# Editing a minibinder against a Mesotoga serine protease

The target, a serine protease from Mesotoga sp. (possibly a single domain): MFSEAFRIAGQFTRPVVVLTRSGLGKVNATCGTFMILNREGWIITVAHLWQSYFMYRQQQAKQDIEPEKKIENHSFWWGGDGKVLKDIKPFPEFDLIIGRLEPFDPEEIFEYPVFATVDELKIGSSLCRIGYPFSRIRASFDEKNSRFIMDGKSLPSLYPIDGIYTRTVEAPAFKGAKNVTKFIETSSPGLLG

The starting binder, 63 residues in three helices: SSSDFDELAKLLKKFSEHVEDMTDEERKKLFKDIEKALKKIAKSSSSKFSIFSFIMAAAVSNS

Predicted starting complex, target first:
Amino acid sequence: MFSEAFRIAGQFTRPVVVLTRSGLGKVNATCGTFMILNREGWIITVAHLWQSYFMYRQQQAKQDIEPEKKIENHSFWWGGDGKVLKDIKPFPEFDLIIGRLEPFDPEEIFEYPVFATVDELKIGSSLCRIGYPFSRIRASFDEKNSRFIMDGKSLPSLYPIDGIYTRTVEAPAFKGAKNVTKFIETSSPGLLG
Amino acid sequence: SSSDFDELAKLLKKFSEHVEDMTDEERKKLFKDIEKALKKIAKSSSSKFSIFSFIMAAAVSNS
């Protein structure tokens, strides 16, 4: 159990929920993870959470989408009601997005992340992954007000990946390479968010 | 050691520690430097490597 690392990471790690409603009225909720970087409310997350948003925007210009595949409504929930992401800087080739959470109260976070370099990495108890891989989000769509309603009792819980064990491995990036690249090796139980 | 990943970690550390004091020009330069570091990593790494997983591990390991 990575109890101290889990406690500290829980200060700056939050769930993001992507909500869609199809042309047939089906509501889908997908949970991902974002990390709060600093007191100004800048965050980092994976860009692939935005795939449905880009499909939603593209589909608004088209008429021939099957109703089941069409996205009629789209929203993000950034770990709290009324929060939006602004000043978005996408790095799509690397599956990353950086943005600024608004509103943000910096006093809600008692410990912000401090990033190690590879040379500063502490092998063993300090290397773990956490996230929201199995959160079952229940949501519906209020058609009168055109908004998503999340079941507050189904809000995601932070989930440590027990038994994850990391080490730094030096190996060629490919067979025959003349140089050695450091890799972070993890033993994953298949519980990834 | 992989200096490309060290450069990314250094830039993120700078971002987490100093962004409150940055001018708009300094912030634009930092994002540009982050993009440069990411491009170097992409050239030297397979597509199987998750950069987000590395960033999270680096942040958690320092606790």

The site was largely nonpolar. It included the target's strand residues Met35, Trp42, Phe91, Leu96 and Ile98, the loop residue Phe94, and the stretch from Pro113 to Asp119. All structures and binding effects here were computed, not observed. Each variant was made from the best design so far, the current lead, and compared with it.

## The target's Phe115 region and the binder's ends

The first edit was leucine 12 to alanine, in binder helix 1, where the leucine rested against the target's Phe115. Following this edit, predicted binding was reduced, and no reliable binding mode emerged. A methyl group probably could not fill the space beside that ring.

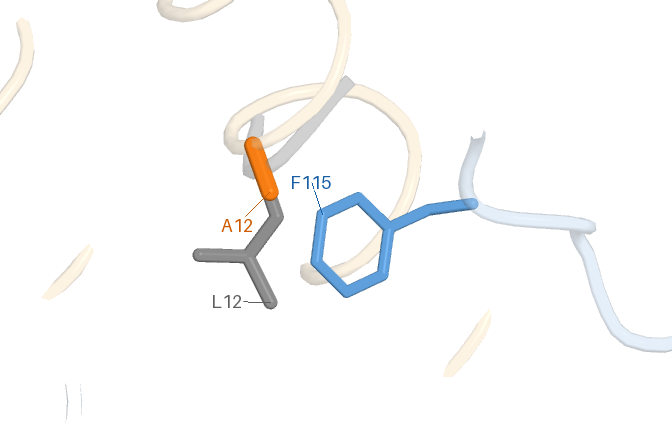
Leucine 12 to alanine by target Phe115, overlaid on the lead's pose, with the old side chain gray, the new one orange and the target's residues blue. These views use one predicted model apiece and draw its polar contacts as dashes; the text follows the consensus of the predictions, so the two can differ.

The next variant combined serine 16 to alanine, alanine 59 to aspartate and serine 61 to phenylalanine. Ser16, in helix 1, grazed the target's Leu37, Asn38, Pro113 and Phe115. In the binder's tail, Ala59 lay against target Phe12 and Phe115, while Ser61 brushed Leu121, Ser126 and Leu127. If you made all three, predicted binding went down, and the pose became uncertain. A charge between aromatic rings was a plausible culprit, but no edit was isolated.

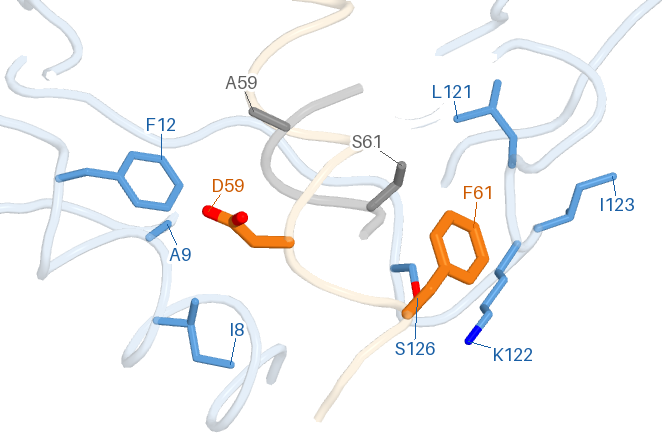
Alanine 59 to aspartate and serine 61 to phenylalanine, overlaid near target Ile8, Phe12 and Leu121.

Serine 1 to asparagine changed the binder's N-terminus, which had no stable contact with the target. This likely made the binder neither tighter nor looser, and the lead stayed. The asparagine found no lasting partner either, so there was presumably little to gain or lose.

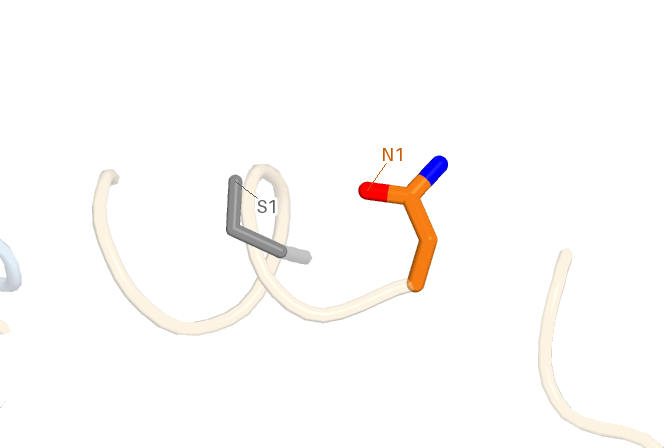
Serine 1 to asparagine, with the old binder overlaid on the new pose and no target residue near enough to draw.

Alanine 58 to proline came at the end of helix 3, where the alanine's backbone hydrogen-bonded to that of target Ala116. The predicted change in binding was a decrease, with no dependable pose. Proline lacks an amide hydrogen and restricts the backbone, so it may have disrupted that pairing.

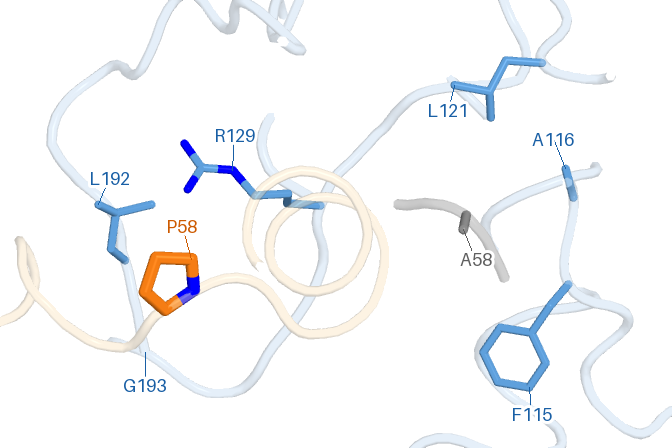
Alanine 58 to proline, overlaid near target Phe115, Ala116 and Leu121.

Another variant joined arginine 27 to phenylalanine, lysine 39 to isoleucine and alanine 59 to phenylalanine. In helix 2, Arg27 leaned on target Trp42 and Lys39 on Phe94; Ala59 touched Phe12 and Phe115. In the calculations, the trio was predicted to weaken binding. The binder could not be placed with confidence, so the cause stayed unclear, but making all three more hydrophobic had not helped.

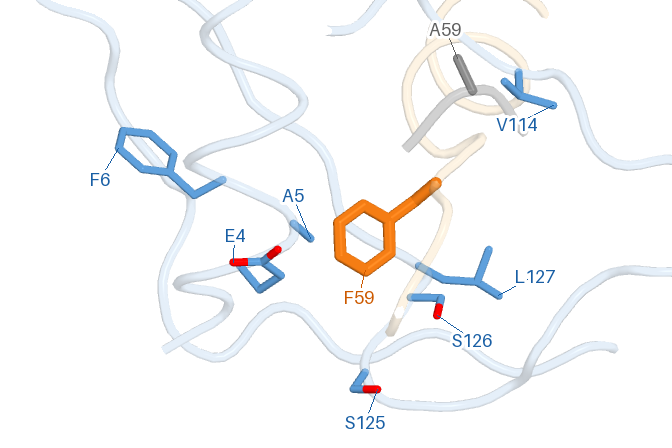
Alanine 59 to phenylalanine, overlaid near target Ala5, Phe6, Val114 and Leu127.

## Around the target's Ile98 and Ala116

Phenylalanine 31 to asparagine replaced a helix 2 ring that sat against target Trp42, Lys89 and Ile98. Following the edit, modelled binding was reduced and the pose was unresolved. A small polar amide was probably a poor substitute for a broad nonpolar surface.

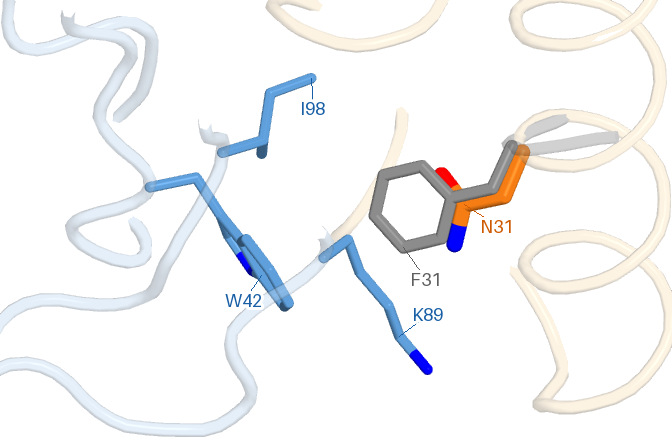
Phenylalanine 31 to asparagine, overlaid near target Trp42, Lys89 and Ile98.

Leucine 12 to phenylalanine revisited the binder's contact with target Phe115. If you made this edit, predicted binding stayed about put, and it was not kept. The ring reached target Leu37, Ile44 and Ile98 as well, but the pose shifted. Binder Phe49 and Ile55 gained contacts, while Leu38 and Ile51 lost target Leu96, and Ala59 lost target Phe12. The gains and losses seemed to cancel.

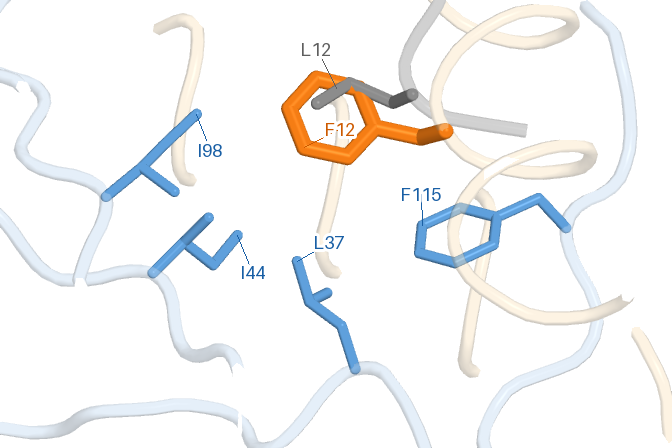
Leucine 12 to phenylalanine among target Leu37, Ile44, Ile98 and Phe115.

Alanine 58 to methionine altered the residue whose backbone paired with target Ala116. It likely made the binder tighter, and this variant became the current lead. The pairing survived, binder Ser16 gained a hydrogen bond to the backbone of target Leu37, and Ser63 met target Ala5. The methionine made no clear new contact itself, so any benefit may have been indirect.

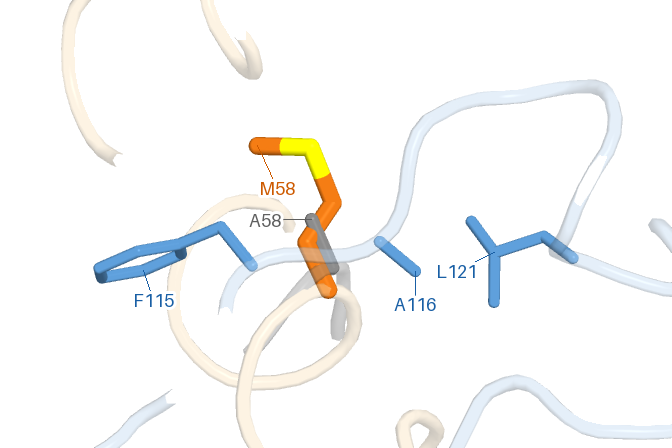
Alanine 58 to methionine beside target Phe115, Ala116 and Leu121.

Alanine 59 to asparagine changed only the tail residue lying against target Phe12 and Phe115. The predicted change in binding was a large decrease, with no trustworthy pose. Those rings offered an amide no good hydrogen-bond partners, which suggested that polarity was costly here and fitted the earlier aspartate variant.

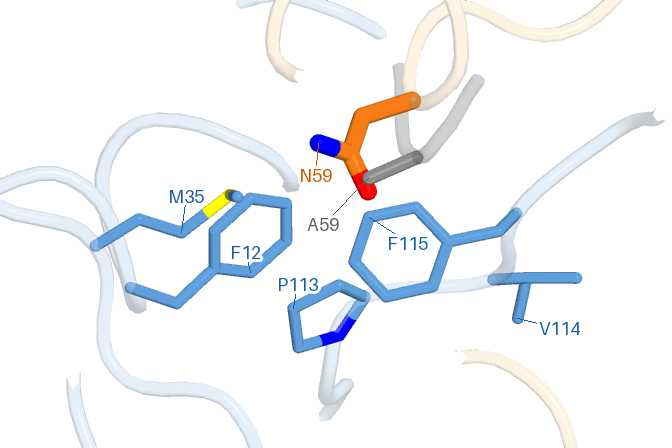
Alanine 59 to asparagine near target Phe12, Met35 and Phe115.

Phenylalanine 31 to histidine returned to the ring on target Trp42, Lys89 and Ile98. This edit was predicted to weaken binding sharply, and the binder had no settled placement. Histidine is aromatic but smaller and more polar, so a ring alone was apparently not enough.

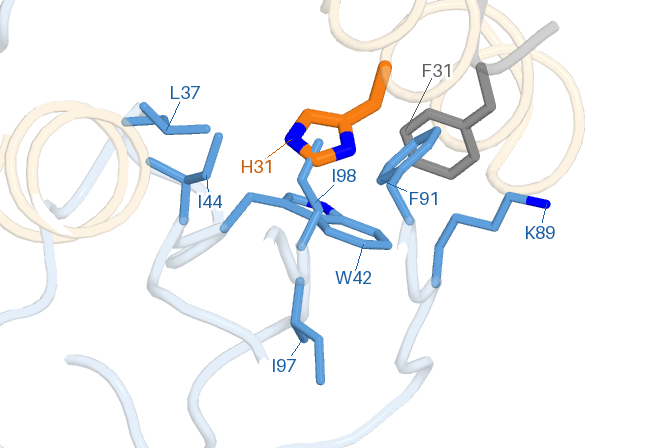
Phenylalanine 31 to histidine, overlaid near target Trp42, Lys89, Phe91 and Ile98.

## Binder helix 1 beside the target's Val118

Alanine 9 to glycine removed a methyl that only skimmed target Phe115, Ala116 and Thr117. Following this edit, predicted binding was reduced. Glycine kept just a faint touch on Phe115, binder Lys39 left target Phe94, and the recently gained contacts of binder Ser16 and Ser63 disappeared. Glycine tends to destabilize helices, which might explain such scattered losses.

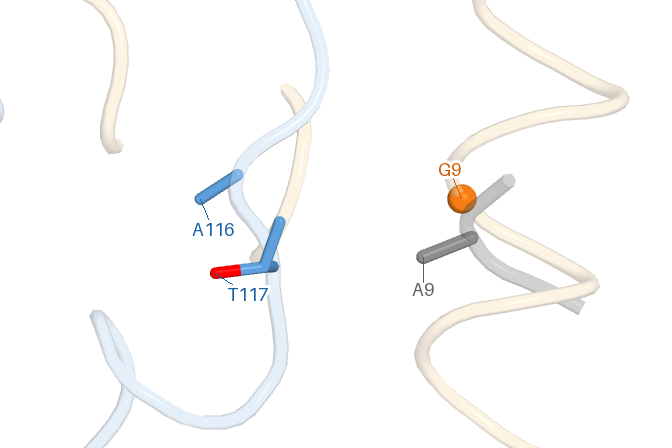
Alanine 9 to glycine beside target Ala116 and Thr117.

Phenylalanine 5 to methionine changed a binder residue in marginal contact with target Val118. If you made this swap, predicted binding went down. Methionine was just as marginal, and the distant binder Met56 lost target Ile130. The local contacts did not explain the result.

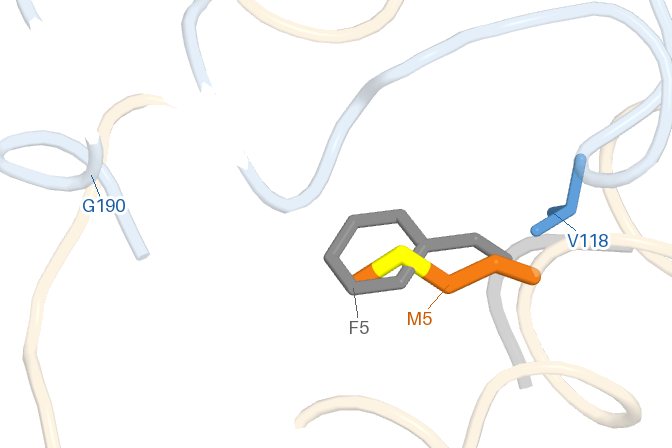
Phenylalanine 5 to methionine near target Val118 and Gly190.

Aspartate 6 to asparagine involved a binder residue that touched target Val118, hydrogen-bonded to its backbone and sat near Asp119. The edit likely made the binder much tighter, and it entered the current lead. Asparagine kept both Val118 interactions, added packing on Thr117 and hydrogen-bonded to Asp119. Elsewhere, binder Phe49 reached target Phe183 and Ala59 reached Met35, although Asn62 lost its bond to the Val114 backbone. The likely reason for the gain was that a neutral amide of nearly the same shape removed the repulsion between two carboxylates.

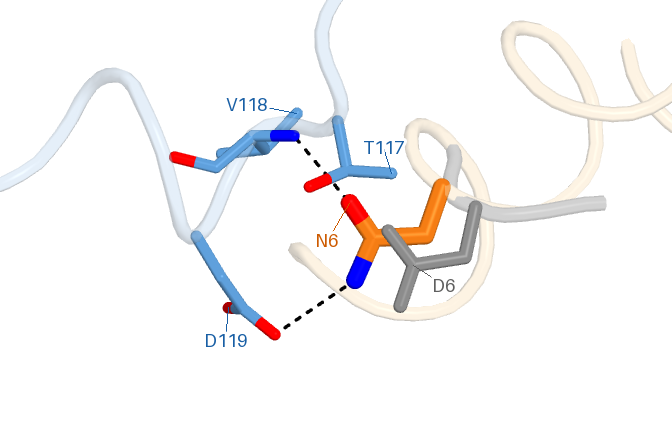
Aspartate 6 to asparagine beside target Thr117, Val118 and Asp119.

## The target's Phe94 and Met35 patches

Leucine 38 to asparagine altered a helix 2 residue nestled among target Phe91, Phe94 and Leu96. The predicted change in binding was a steep decrease, and no convincing pose remained. The two side chains are similar in size, so the likely problem was burying a polar group in a greasy patch.

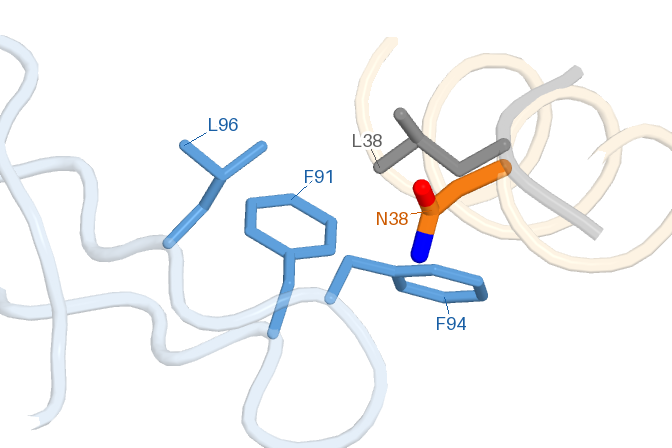
Leucine 38 to asparagine, overlaid near target Phe91, Phe94 and Leu96.

The next variant carried methionine 56 to glutamine, alanine 59 to methionine and serine 61 to proline. Met56, in helix 3, lay on target Met35, Arg129 and Ile130. Ala59 touched Phe12, Met35 and Phe115, and Ser61 only grazed Leu121, Ser126 and Leu127. Together, the edits were predicted to strengthen binding, and all three joined the current lead.

Gln56 retained target Met35 and Arg129 and hydrogen-bonded to the Ile130 backbone. Met59 added Leu37 and Pro113 to the alanine's partners, and Pro61 settled against Ala5 and Ile8. The pose shifted, with binder Ser16 trading bonds to target Leu37 and Pro113 for one to Asn38. A flexible nonpolar chain may have suited position 59 better than a polar group or rigid ring, but no single edit could be credited.

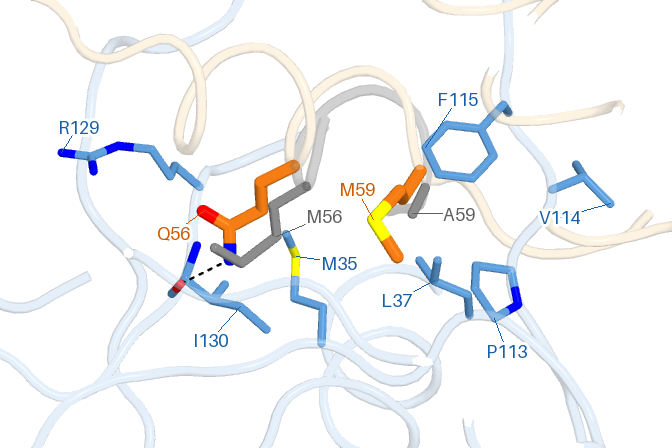
Alanine 59 to methionine and methionine 56 to glutamine near target Met35, Phe115, Arg129 and Ile130.

Isoleucine 51 to phenylalanine enlarged a helix 3 residue resting on target Phe94 and Leu96. Following this edit, predicted binding was essentially unaltered, so the lead stayed. The ring had the same two partners, and small gains elsewhere came with binder Ser2 and Asn6 losing their packing on target Val118. Either hydrophobic side chain seemed adequate.

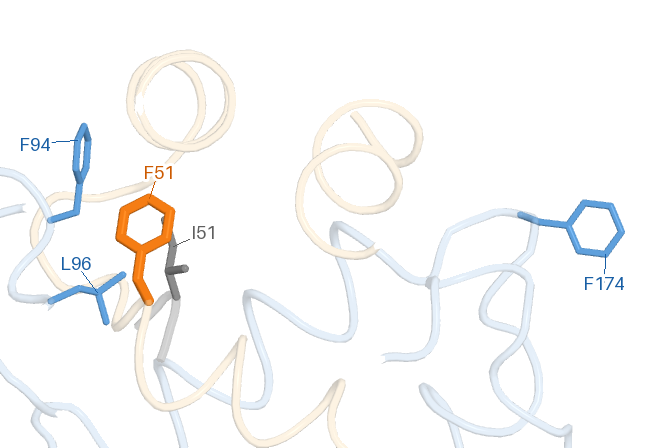
Isoleucine 51 to phenylalanine near target Phe94, Leu96 and Phe174.

## Beside the target's Asn38 and Lys89

Serine 16 to asparagine changed the binder residue whose backbone bonded to target Asn38. If you made this edit, predicted binding stayed roughly put, and it was not carried forward. The asparagine hydrogen-bonded to Asn38 and the Leu37 backbone, and in a shifted pose binder Lys13 formed a salt bridge with target Glu120. However, binder Phe15 lost target Leu37 and Ile98, and Phe31 lost Phe91, which perhaps offset the polar gains.

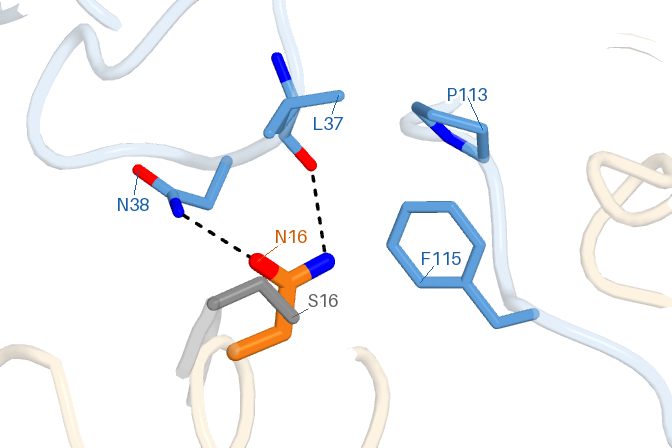
Serine 16 to asparagine near target Leu37, Asn38, Pro113 and Phe115.

A further variant combined serine 16 to glutamate, phenylalanine 31 to tyrosine and serine 45 to threonine. Ser16 had its bond to target Asn38, Phe31 now lay on Lys89, Phe91 and Ile98, and the loop residue Ser45 had no lasting contact. The combination likely made the binder looser. Glu16 kept the bond and reached target Phe115, Tyr31 kept the same partners, and Thr45 stayed free. Binder Asn6 also regained a bond to target Asp119 that the lead had lost. These contacts did not account for the decline, though a charge beside Phe115 or a hydroxyl at position 31 could have contributed.

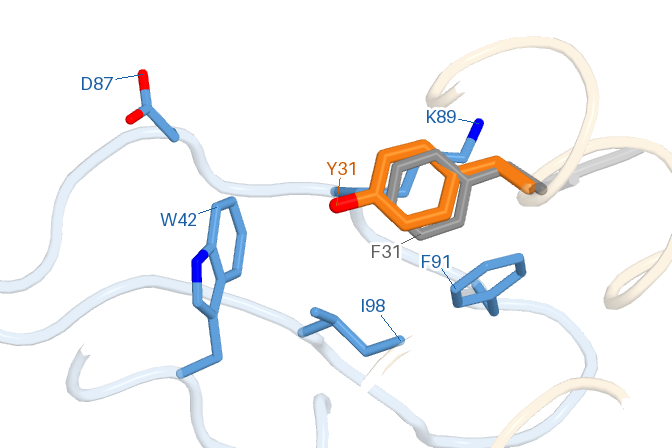
Phenylalanine 31 to tyrosine near target Trp42, Lys89, Phe91 and Ile98.

## The whole interface

The best design was this one: SSSDFNELAKLLKKFSEHVEDMTDEERKKLFKDIEKALKKIAKSSSSKFSIFSFIQAMMVPNS

It carried aspartate 6 to asparagine, methionine 56 to glutamine, alanine 58 to methionine, alanine 59 to methionine and serine 61 to proline. Its interface was modelled with confidence, and it was predicted to bind far better than the starting binder.

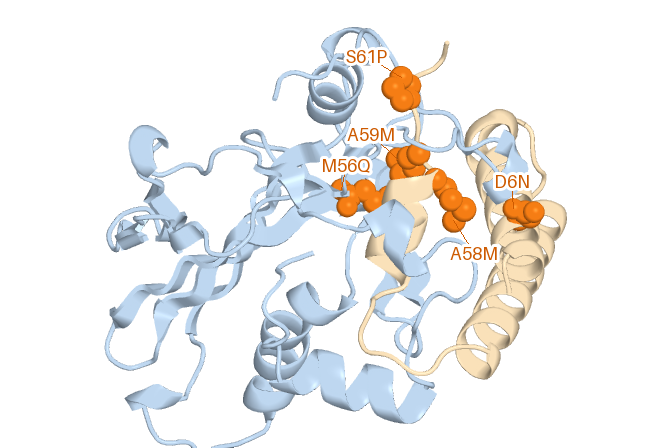
The final complex, with the target pale blue, the binder pale orange and the side chains that differ from the start as orange spheres.

The predictions favored sizeable nonpolar side chains at the centre: leucine or phenylalanine at binder position 12 against target Phe115, phenylalanine at 31 against Lys89, Phe91 and Ile98, leucine at 38 and isoleucine or phenylalanine at 51 against Phe94 and Leu96. Binder Phe15 and Phe52 also packed broadly but were never varied.

Around that core, they favored a neutral amide at binder position 6 near target Asp119, and methionine at 58 with its backbone paired to target Ala116. Gln56, Met59 and Pro61 were favored as a set. The predictions argued against polar residues at binder positions 31, 38 and 59, alanine at 12, glycine at 9, methionine at 5, proline at 58 and a negative charge facing the target's Asp119.